# A minibinder against a helix-turn-helix protein

The surface covered by this binder was largely helical. A stretch of small and hydrophobic side chains ended in a short loop, and beside it ran another helix bearing two tyrosines and several charged residues. The target was a helix-turn-helix domain-containing protein from the FCB group of bacteria, and the binder was 85 residues long.

Target sequence: MNHLEHPDSIDGIIKEVSAKNTHVLCREVMSITDTMDVLRAKWNVEILTAIICGQTRFKDILAVVKGISENVLSDRLRQLADDRLIDKQECYGYPPRVEYRLTEHGKQLYGIVYQMTEWGVEHRRIMLG

Starting binder: MKLTKKEKQEKENKKIFTEMMLHPELLLDIFSEEELRELDKIFYEMVMNDKIYKGGKKVPKGAKFKLKKDYKKFLKELKEVVKEN

Predicted starting complex, target first:
């Protein structure tokens, strides 16, 4: 039974704990949203796939990701680098070249997507079943 | 010539591999569900073990994988890439 609402009562303690738990839950929901924003953004998965498959230069990525414009590809690469999913690296060869490579953070995201795909296959089997 | 014949072939093979991964719907007519699962597993292992497909092994010509035999040969080559560490 709720009596008085002051800090030293049981009701006050419950109120404080409930507010703290609400904050944690909201933060966790926002984190999932951040992940889904990356995965839902048009072109991100295609660009990452191209990089993983060895297309590491801008024009090579542009050539294999059908339908993407240069401006959009440039923006997506910058956003993926800002999210620390890829690195832009300068290769000191002749001629010098810029290459994009998957980071450890990006590799971890791919691992999550792989597990999501496996779950999705099983889910489809259950729904059709 | 700035690229050797081998380097040109490797670049073309990487492009074909990339297009195959970007367009899995093209694979549904060529591979069984079991083969597609195995391809996904091989790709996952390549990513997790830092083994980028470099295109150094022969791949059937063309962007179209018309014959299952050619695709099975390609799959075998990918398995060898995963094992080479």
């Amino acid at each position: 039974m709720n009596h008085l609402e002051h800090p030293d009562s049981i009701d006050g303690i419950i109120k404080e704990v409930s507010a703290k738990n609400t904050h944690v839950l909201c933060r966790e929901v926002m984190s999932i949203t951040d992940t889904m924003d990356v995965l839902r953004a048009k072109w991100n998965v295609e660009i990452l796939t191209a990089i993983i498959c060895g297309q590491t230069r801008f024009k090579d990525i542009l050539a294999v990701v059908k339908g993407i414009s240069e401006n959009v590809l440039s923006d997506r690469l910058r956003q993926l680098a800002d999210d620390r999913l890829i690195d832009k690296q300068e290769c000191y060869g002749y001629p010098p070249r810029v290459e994009y490579r998957l980071t450890e953070h990006g590799k971890q995201l791919y691992g999550i997507v792989y597990q999501m795909t496996e779950w999705g296959v099983e889910h489809r089997r259950i729904m059709l079943g | 010539m700035k690229l050797t014949k081998k380097e040109k072939q490797e670049k073309e093979n990487k492009k074909i591999f990339t297009e195959m991964m970007l367009h899995p719907e093209l694979l549904l007519d060529i591979f069984s569900e079991e083969e597609l699962r195995e391809l996904d597993k091989i790709f996952y292992e390549m990513v997790m073990n830092d083994k980028i497909y470099k295109g150094g092994k022969k791949v059937p010509k063309g962007a179209k994988f018309k014959l299952k035999k050619d695709y099975k040969k390609f799959l075998k080559e990918l398995k060898e890439v995963v094992k080479e560490n």

All structures and outcomes here were computed rather than measured, so they are plausible but unverified predictions.

At the start, the binder's first helix lay over target residues from E46 to V64, while its third helix met target I52, C53, K107, Y110 and Y114. A script chose the replacements, and each variant was built on and compared with the current lead, meaning the best design up to that point.

Variant 1. L22R replaced a leucine in the binder's first helix that rested against target E46, T49 and V64. With arginine there, the binder likely ranked far below the current lead, the starting design. It could not be placed reliably on the target. The nearby E46 might seem a natural partner for a positive charge, but losing leucine's nonpolar fit against T49 and V64 probably mattered more.

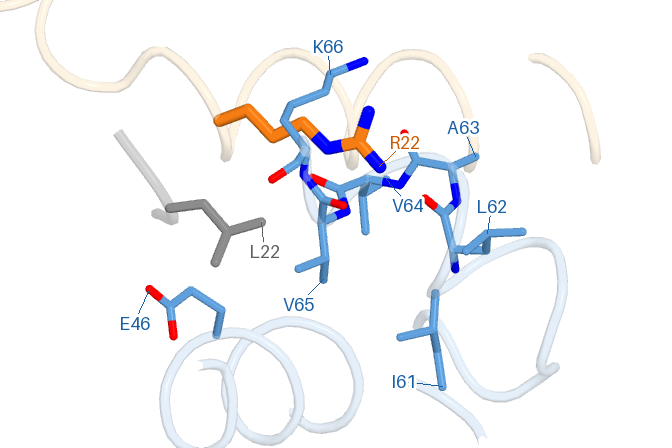
L22R laid onto the lead's pose near target E46, V64 and K66, with the old side chain gray, the new one orange and target residues blue. Throughout, dashed lines are the polar contacts of just the one model drawn; the description keeps to bonds found in a majority of the models.

Variant 2. Y44I changed a tyrosine in the binder's third helix that lay against target Y110 and Y114. This replacement was predicted to compromise binding. Isoleucine kept the contact with Y114 but not with Y110, perhaps because a short, branched side chain covers aromatic neighbors less well than a flat ring does.

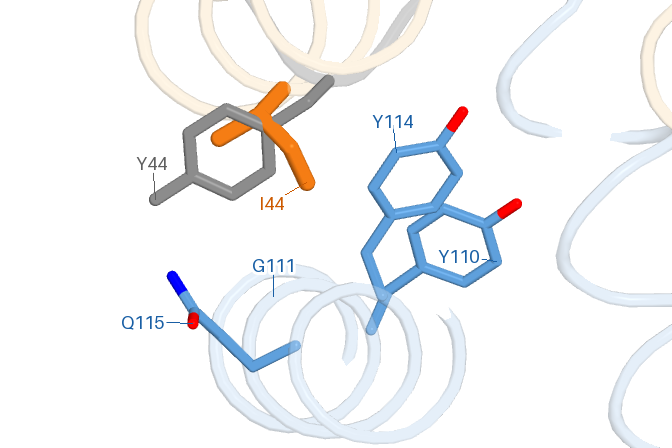
Y44I beside target Y110, G111, Y114 and Q115.

Variant 3. L22K returned to the binder leucine that met target E46, T49 and V64. The predicted verdict was a severely impaired binder, with no dependable bound arrangement. Lysine has a hydrocarbon stem, but its charged tip is costly to shield from water and probably suited this patch as poorly as arginine's had.

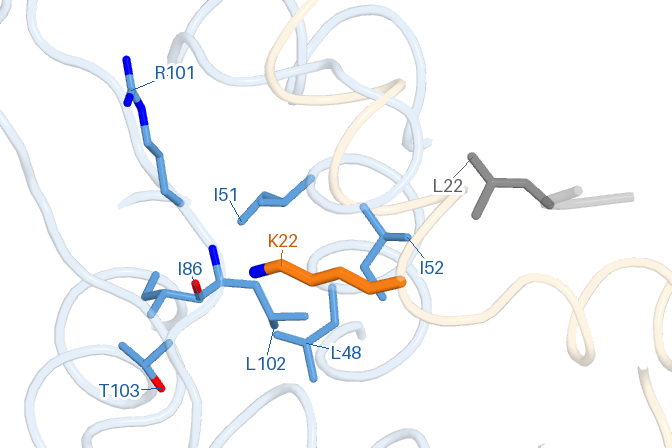
L22K overlaid on the lead's pose, with target I51, I52, R101 and L102 among the residues drawn.

Variant 4. V47Q altered a valine in the third helix that nestled among target I52, K107 and Y110. With glutamine, the binder likely ranked below the current lead, and its position on the target became uncertain. A longer side chain ending in a polar amide may have fitted badly where valine had offered a compact, nonpolar surface.

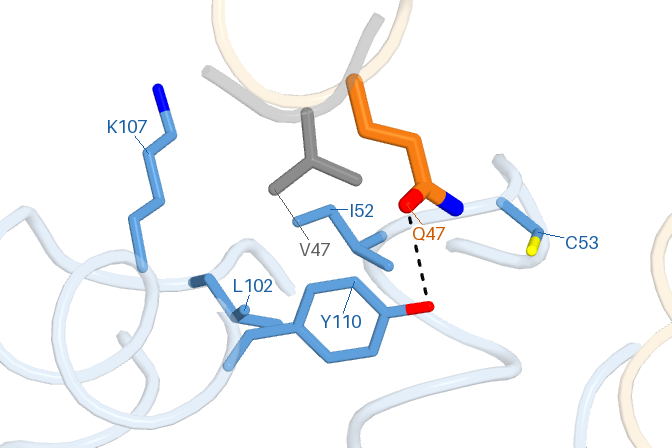
V47Q with target I52, K107 and Y110.

Variant 5. I52L and Y53Q changed adjacent loop residues of the binder. Its I52 had grazed the target's own I52, C53 and G54, and its Y53 had grazed target C53. Together, the replacements were predicted to weaken binding. No clear docking emerged, and such light original contacts did little to explain why. Either replacement, or both, could have been responsible.

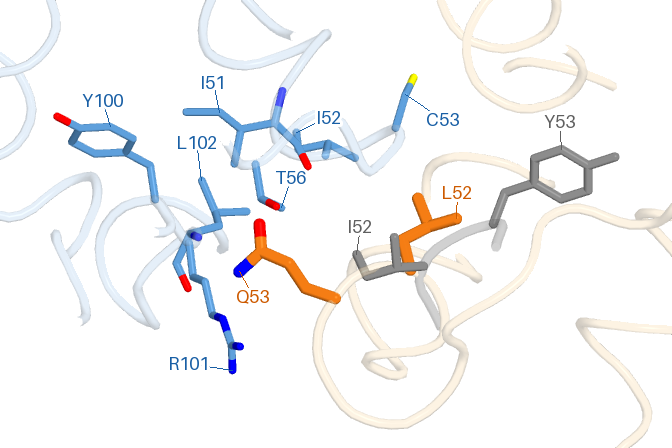
I52L and Y53Q overlaid on the lead's pose near target I51, I52, C53 and L102.

Variant 6. F17R replaced a first-helix phenylalanine that leaned on target C53, and D50L replaced a loop aspartate that formed a salt bridge with target K107 while sitting near the like-charged E104. The verdict was a much poorer predicted binder, without a trustworthy pose. One replacement put a charge where a nonpolar contact had been, and the other removed an ion pair. Both were plausible costs, but they could not be separated.

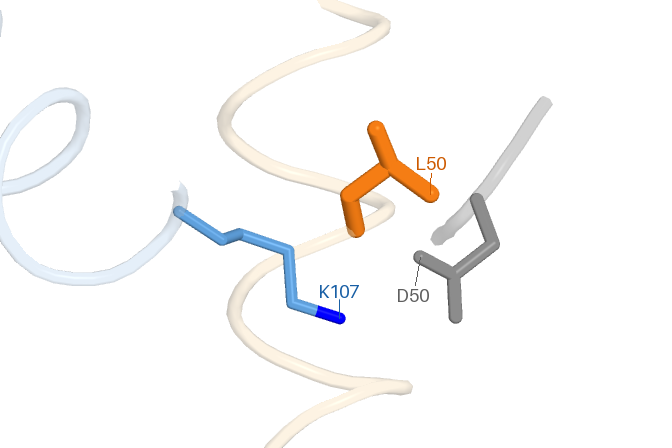
D50L overlaid on the lead's pose beside target K107.

Variant 7. T18L changed a first-helix threonine that fitted against target A50, C53, Q55 and V64 and hydrogen-bonded to Q55. With leucine, the binder likely fell far below the current lead. The complex could no longer be modelled with confidence. Leucine is bulkier and has no hydroxyl, so it may have both crowded a snug site and given up the hydrogen bond.

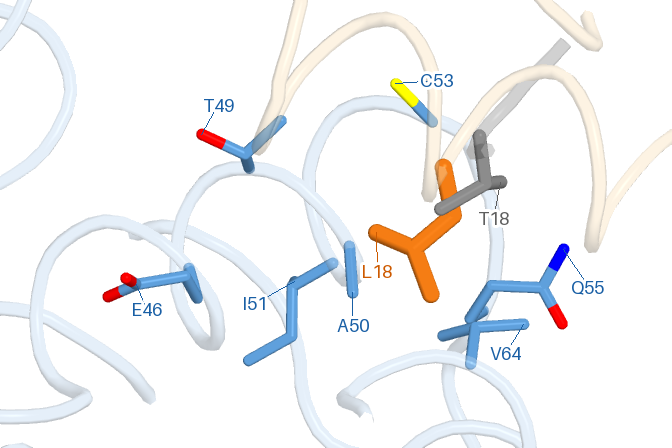
T18L overlaid on the lead's pose among target A50, C53, Q55 and V64.

Variant 8. K57M and L67T changed two binder loop residues, neither of which had lasting contact with the target. The pair was predicted to improve binding, and this variant became the current lead. M57 made a backbone-to-backbone hydrogen bond with target I52, while T67 stayed out of contact. The binder's I52 now settled against target I52, although binder Y44 lost its contact with Y110 and binder V47 its contact with I52. A repositioned loop may explain the gain, but neither replacement was tested alone.

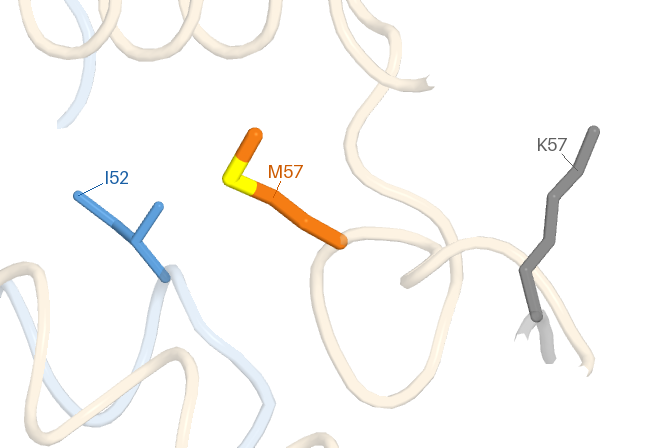
K57M near target I52, with the earlier binder laid onto the variant's pose.

Variant 9. E19D shortened a first-helix glutamate that only brushed target K66. The predicted verdict was a roughly equivalent binder, and the lead was retained. Aspartate brushed target V64 instead. Keeping the same charge at the fringe of the interface probably left little to gain or lose.

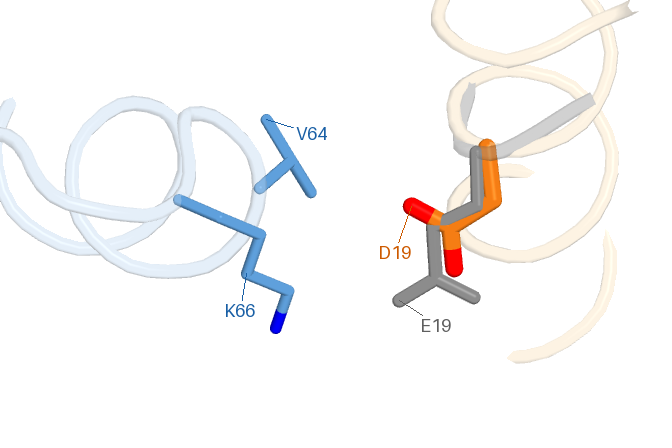
E19D near target V64 and K66.

Variant 10. M21N replaced a first-helix methionine that lay on target C53. With asparagine, the binder likely ranked well below the current lead, a large drop that came without any convincing pose. Methionine is long, flexible and nonpolar, a good match for cysteine. Asparagine probably failed to cover that surface, and it is also less comfortable in a helix.

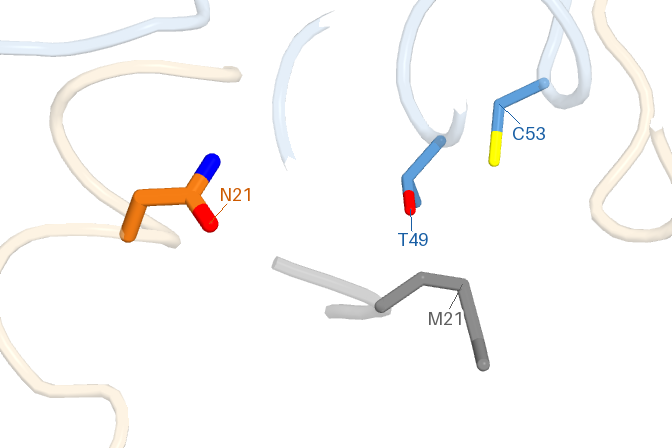
M21N overlaid on the lead's pose beside target T49 and C53.

Variant 11. M48I changed a third-helix methionine that ran against target K107. With this replacement, binding was expected to suffer. Isoleucine made no persistent contact with the target. Both residues are hydrophobic, so the likely difference was shape, with the unbranched methionine reaching a lysine that isoleucine could not.

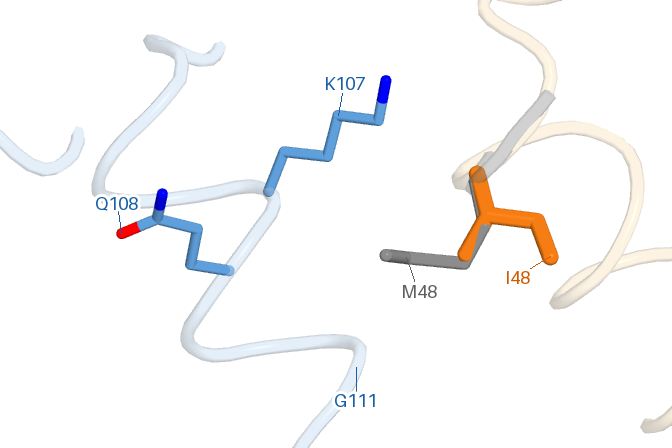
M48I near target K107, Q108 and G111.

Variant 12. V59I added one carbon to a binder loop residue that had no regular contact with the target. The predicted verdict was an improved binder, and it took over as the current lead. Isoleucine also stayed clear of the target, so the contacts did not explain the gain. Better packing within the binder was one possibility.

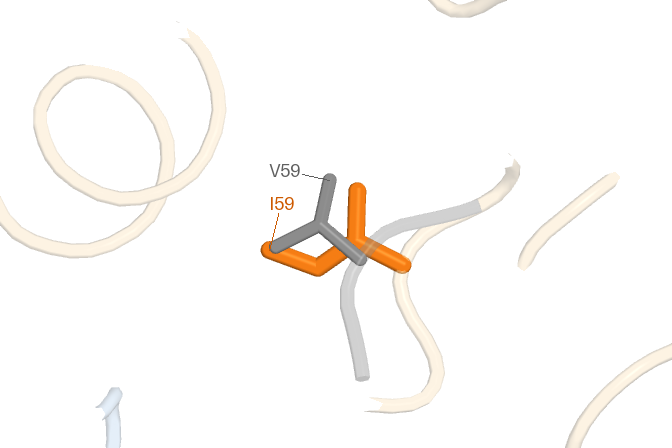
V59I, with no target residue close enough to be drawn.

Variant 13. Y44H revisited the binder's third-helix tyrosine, which by now rested on target G111 and Y114. With histidine, the binder likely ranked above the current lead, and the replacement was carried forward. H44 kept the Y114 contact, and binder D40 joined it there. Binder Y53 also came to lie against target I52 and hydrogen-bond to its backbone. A smaller ring may have let the binder seat differently while preserving a flat face that isoleucine had lacked, though isoleucine was tried in an earlier design.

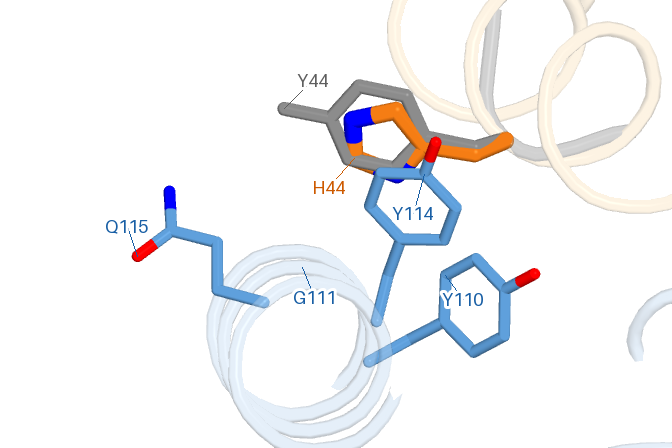
Y44H beside target Y110, G111, Y114 and Q115.

Variant 14. R37E reversed the charge of a third-helix arginine that lightly touched target E118 and V121. The reversal was predicted to weaken binding. Glutamate kept only a glancing contact with V121, binder D40 was no longer close to E118, and binder Y53 lost its hydrogen bond to the target I52 backbone. Extra negative charge near E118 may have nudged the helix away.

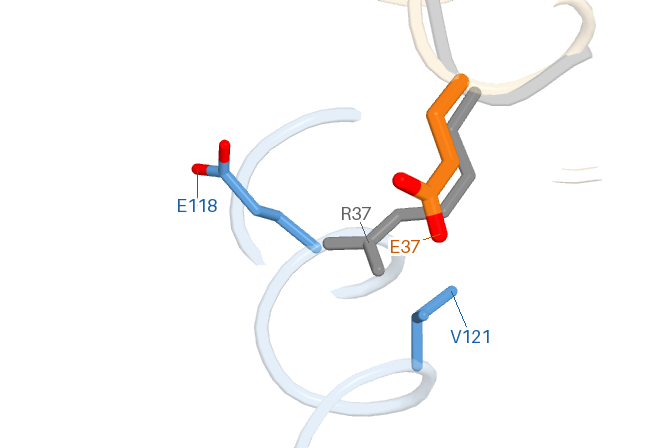
R37E near target E118 and V121.

Variant 15. F43A removed the ring from a third-helix phenylalanine that spanned target I52, C53 and Y110. The verdict was a greatly impaired binder in the prediction. Alanine just reached Y110. Binder M48 lost target K107, and binder Y53 lost both its hydrogen bond to target I52 and its contact with L102. The ring seemed to be an anchor that also held other residues in place.

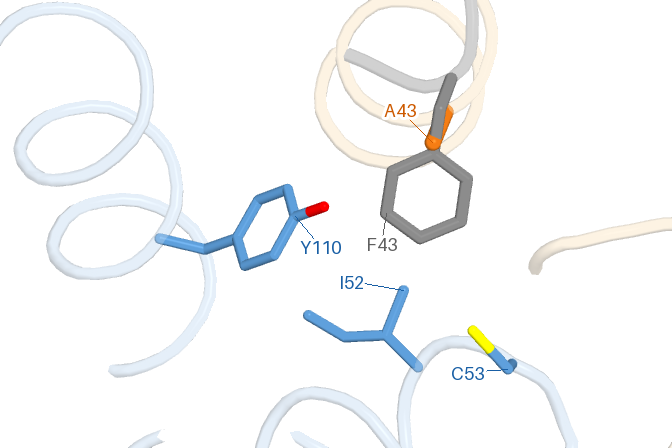
F43A with target I52, C53 and Y110.

Variant 16. D40K changed a third-helix aspartate that sat against target Y114, close to the similarly negative E118. With lysine, the binder likely ranked below the current lead. The new side chain hardly met Y114 and formed no salt bridge with E118. Aspartate's fit against the tyrosine may have been worth more than relief from the repulsion.

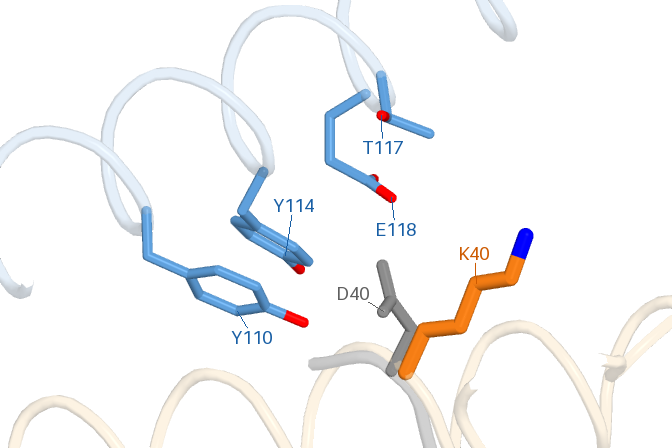
D40K near target Y110, Y114, T117 and E118.

Variant 17. L22Q put a neutral amide in place of the first-helix leucine that contacted target E46, T49 and V64. This was expected to compromise binding severely, and no reliable complex was obtained. Since uncharged glutamine fared much like arginine and lysine, the common problem appeared to be the loss of leucine's nonpolar shape rather than charge alone.

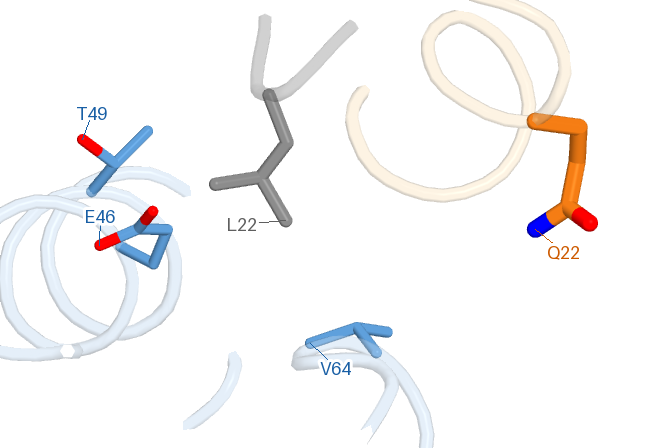
L22Q overlaid on the lead's pose beside target E46, T49 and V64.

Variant 18. V47A trimmed the third-helix valine, which in the current lead pressed on target I52 and Y110 and made a backbone hydrogen bond with K107. The predicted verdict was an impaired binder. Alanine only skimmed I52 and K107, while binder Y53 picked up K107 but lost L102 and its hydrogen bond to target I52. Taken with the glutamine result, this suggested a site that needed nonpolar bulk of about valine's size.

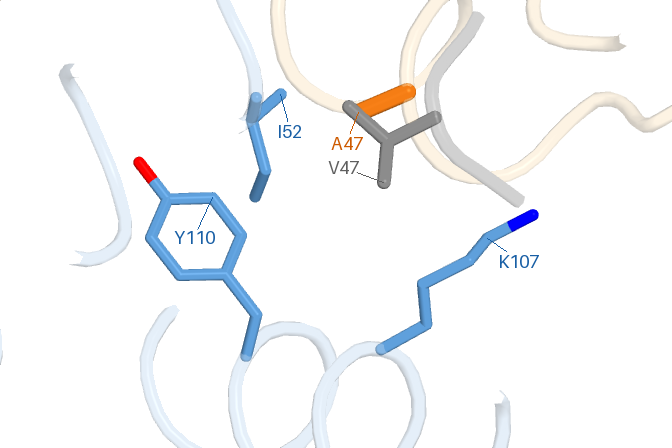
V47A with target I52, K107 and Y110.

Variant 19. L22Q and Y53W combined two replacements. Binder L22 had rested on target E46, T49 and V64, while the loop residue Y53 had contacted target I52 and L102 and hydrogen-bonded to the I52 backbone. With both, the binder likely ranked far below the current lead, and its placement was unresolved. L22Q alone had already caused a large predicted loss, so all that could be said of tryptophan was that it did not rescue it.

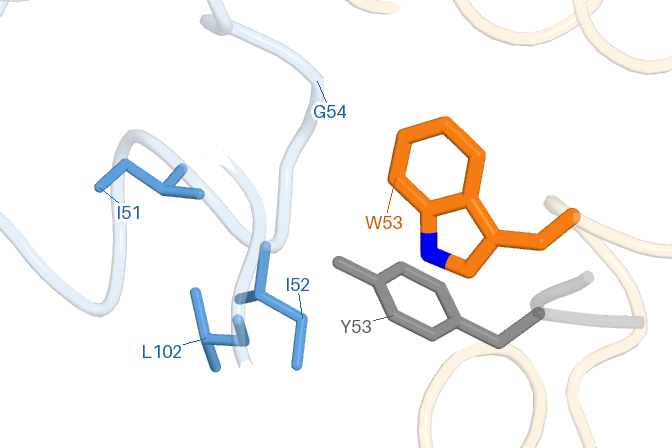
Y53W near target I51, I52, G54 and L102.

The best design overall was variant 13, which carried Y44H, K57M, V59I and L67T. It was predicted to be a far better binder than the starting design, and its interface was modelled with confidence.

Final binder: MKLTKKEKQEKENKKIFTEMMLHPELLLDIFSEEELRELDKIFHEMVMNDKIYKGGMKIPKGAKFKTKKDYKKFLKELKEVVKEN

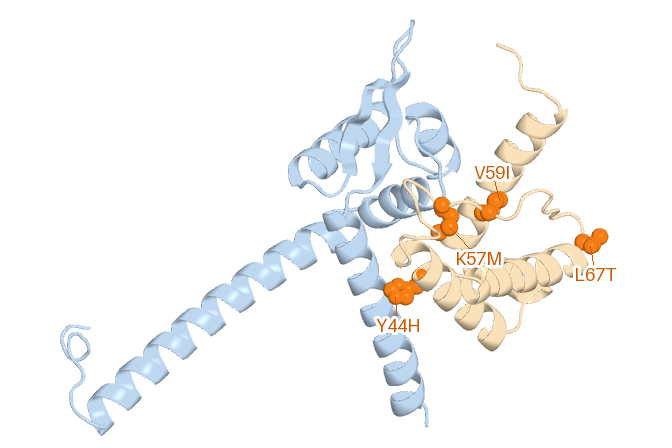
The final complex, with the target pale blue, the binder pale orange and the side chains that differ from the start shown as orange spheres.

The predictions favored a binder that wrapped target I52 and C53 in nonpolar side chains and extended that cover toward V64 and Y110. On the binder's first helix, this meant leucine at 22, methionine at 21 and a small, hydrogen-bonding threonine at 18. F17 also covered C53, and K11 paired with target D60, though neither was tested alone.

On the third helix, the predictions favored a large aromatic ring at 43, valine at 47 and methionine's reach at 48. Histidine at 44 and aspartate at 40 suited target Y114, and arginine was preferred to glutamate at 37, near target E118. In the binder's loop, D50 paired with target K107, while Y53 and M57 closed around target I52, although their individual contributions were not isolated. Isoleucine was favored at 59 despite making no steady contact.

The changes to avoid, by these predictions, were polar side chains at binder positions 21, 22 and 47, leucine's bulk at 18, shrinking 43 or 47, and isoleucine at 44 or 48. A nearby acidic residue on the target was not reason enough to add a positive charge at 22 or 40, where keeping the existing packing appeared to matter more.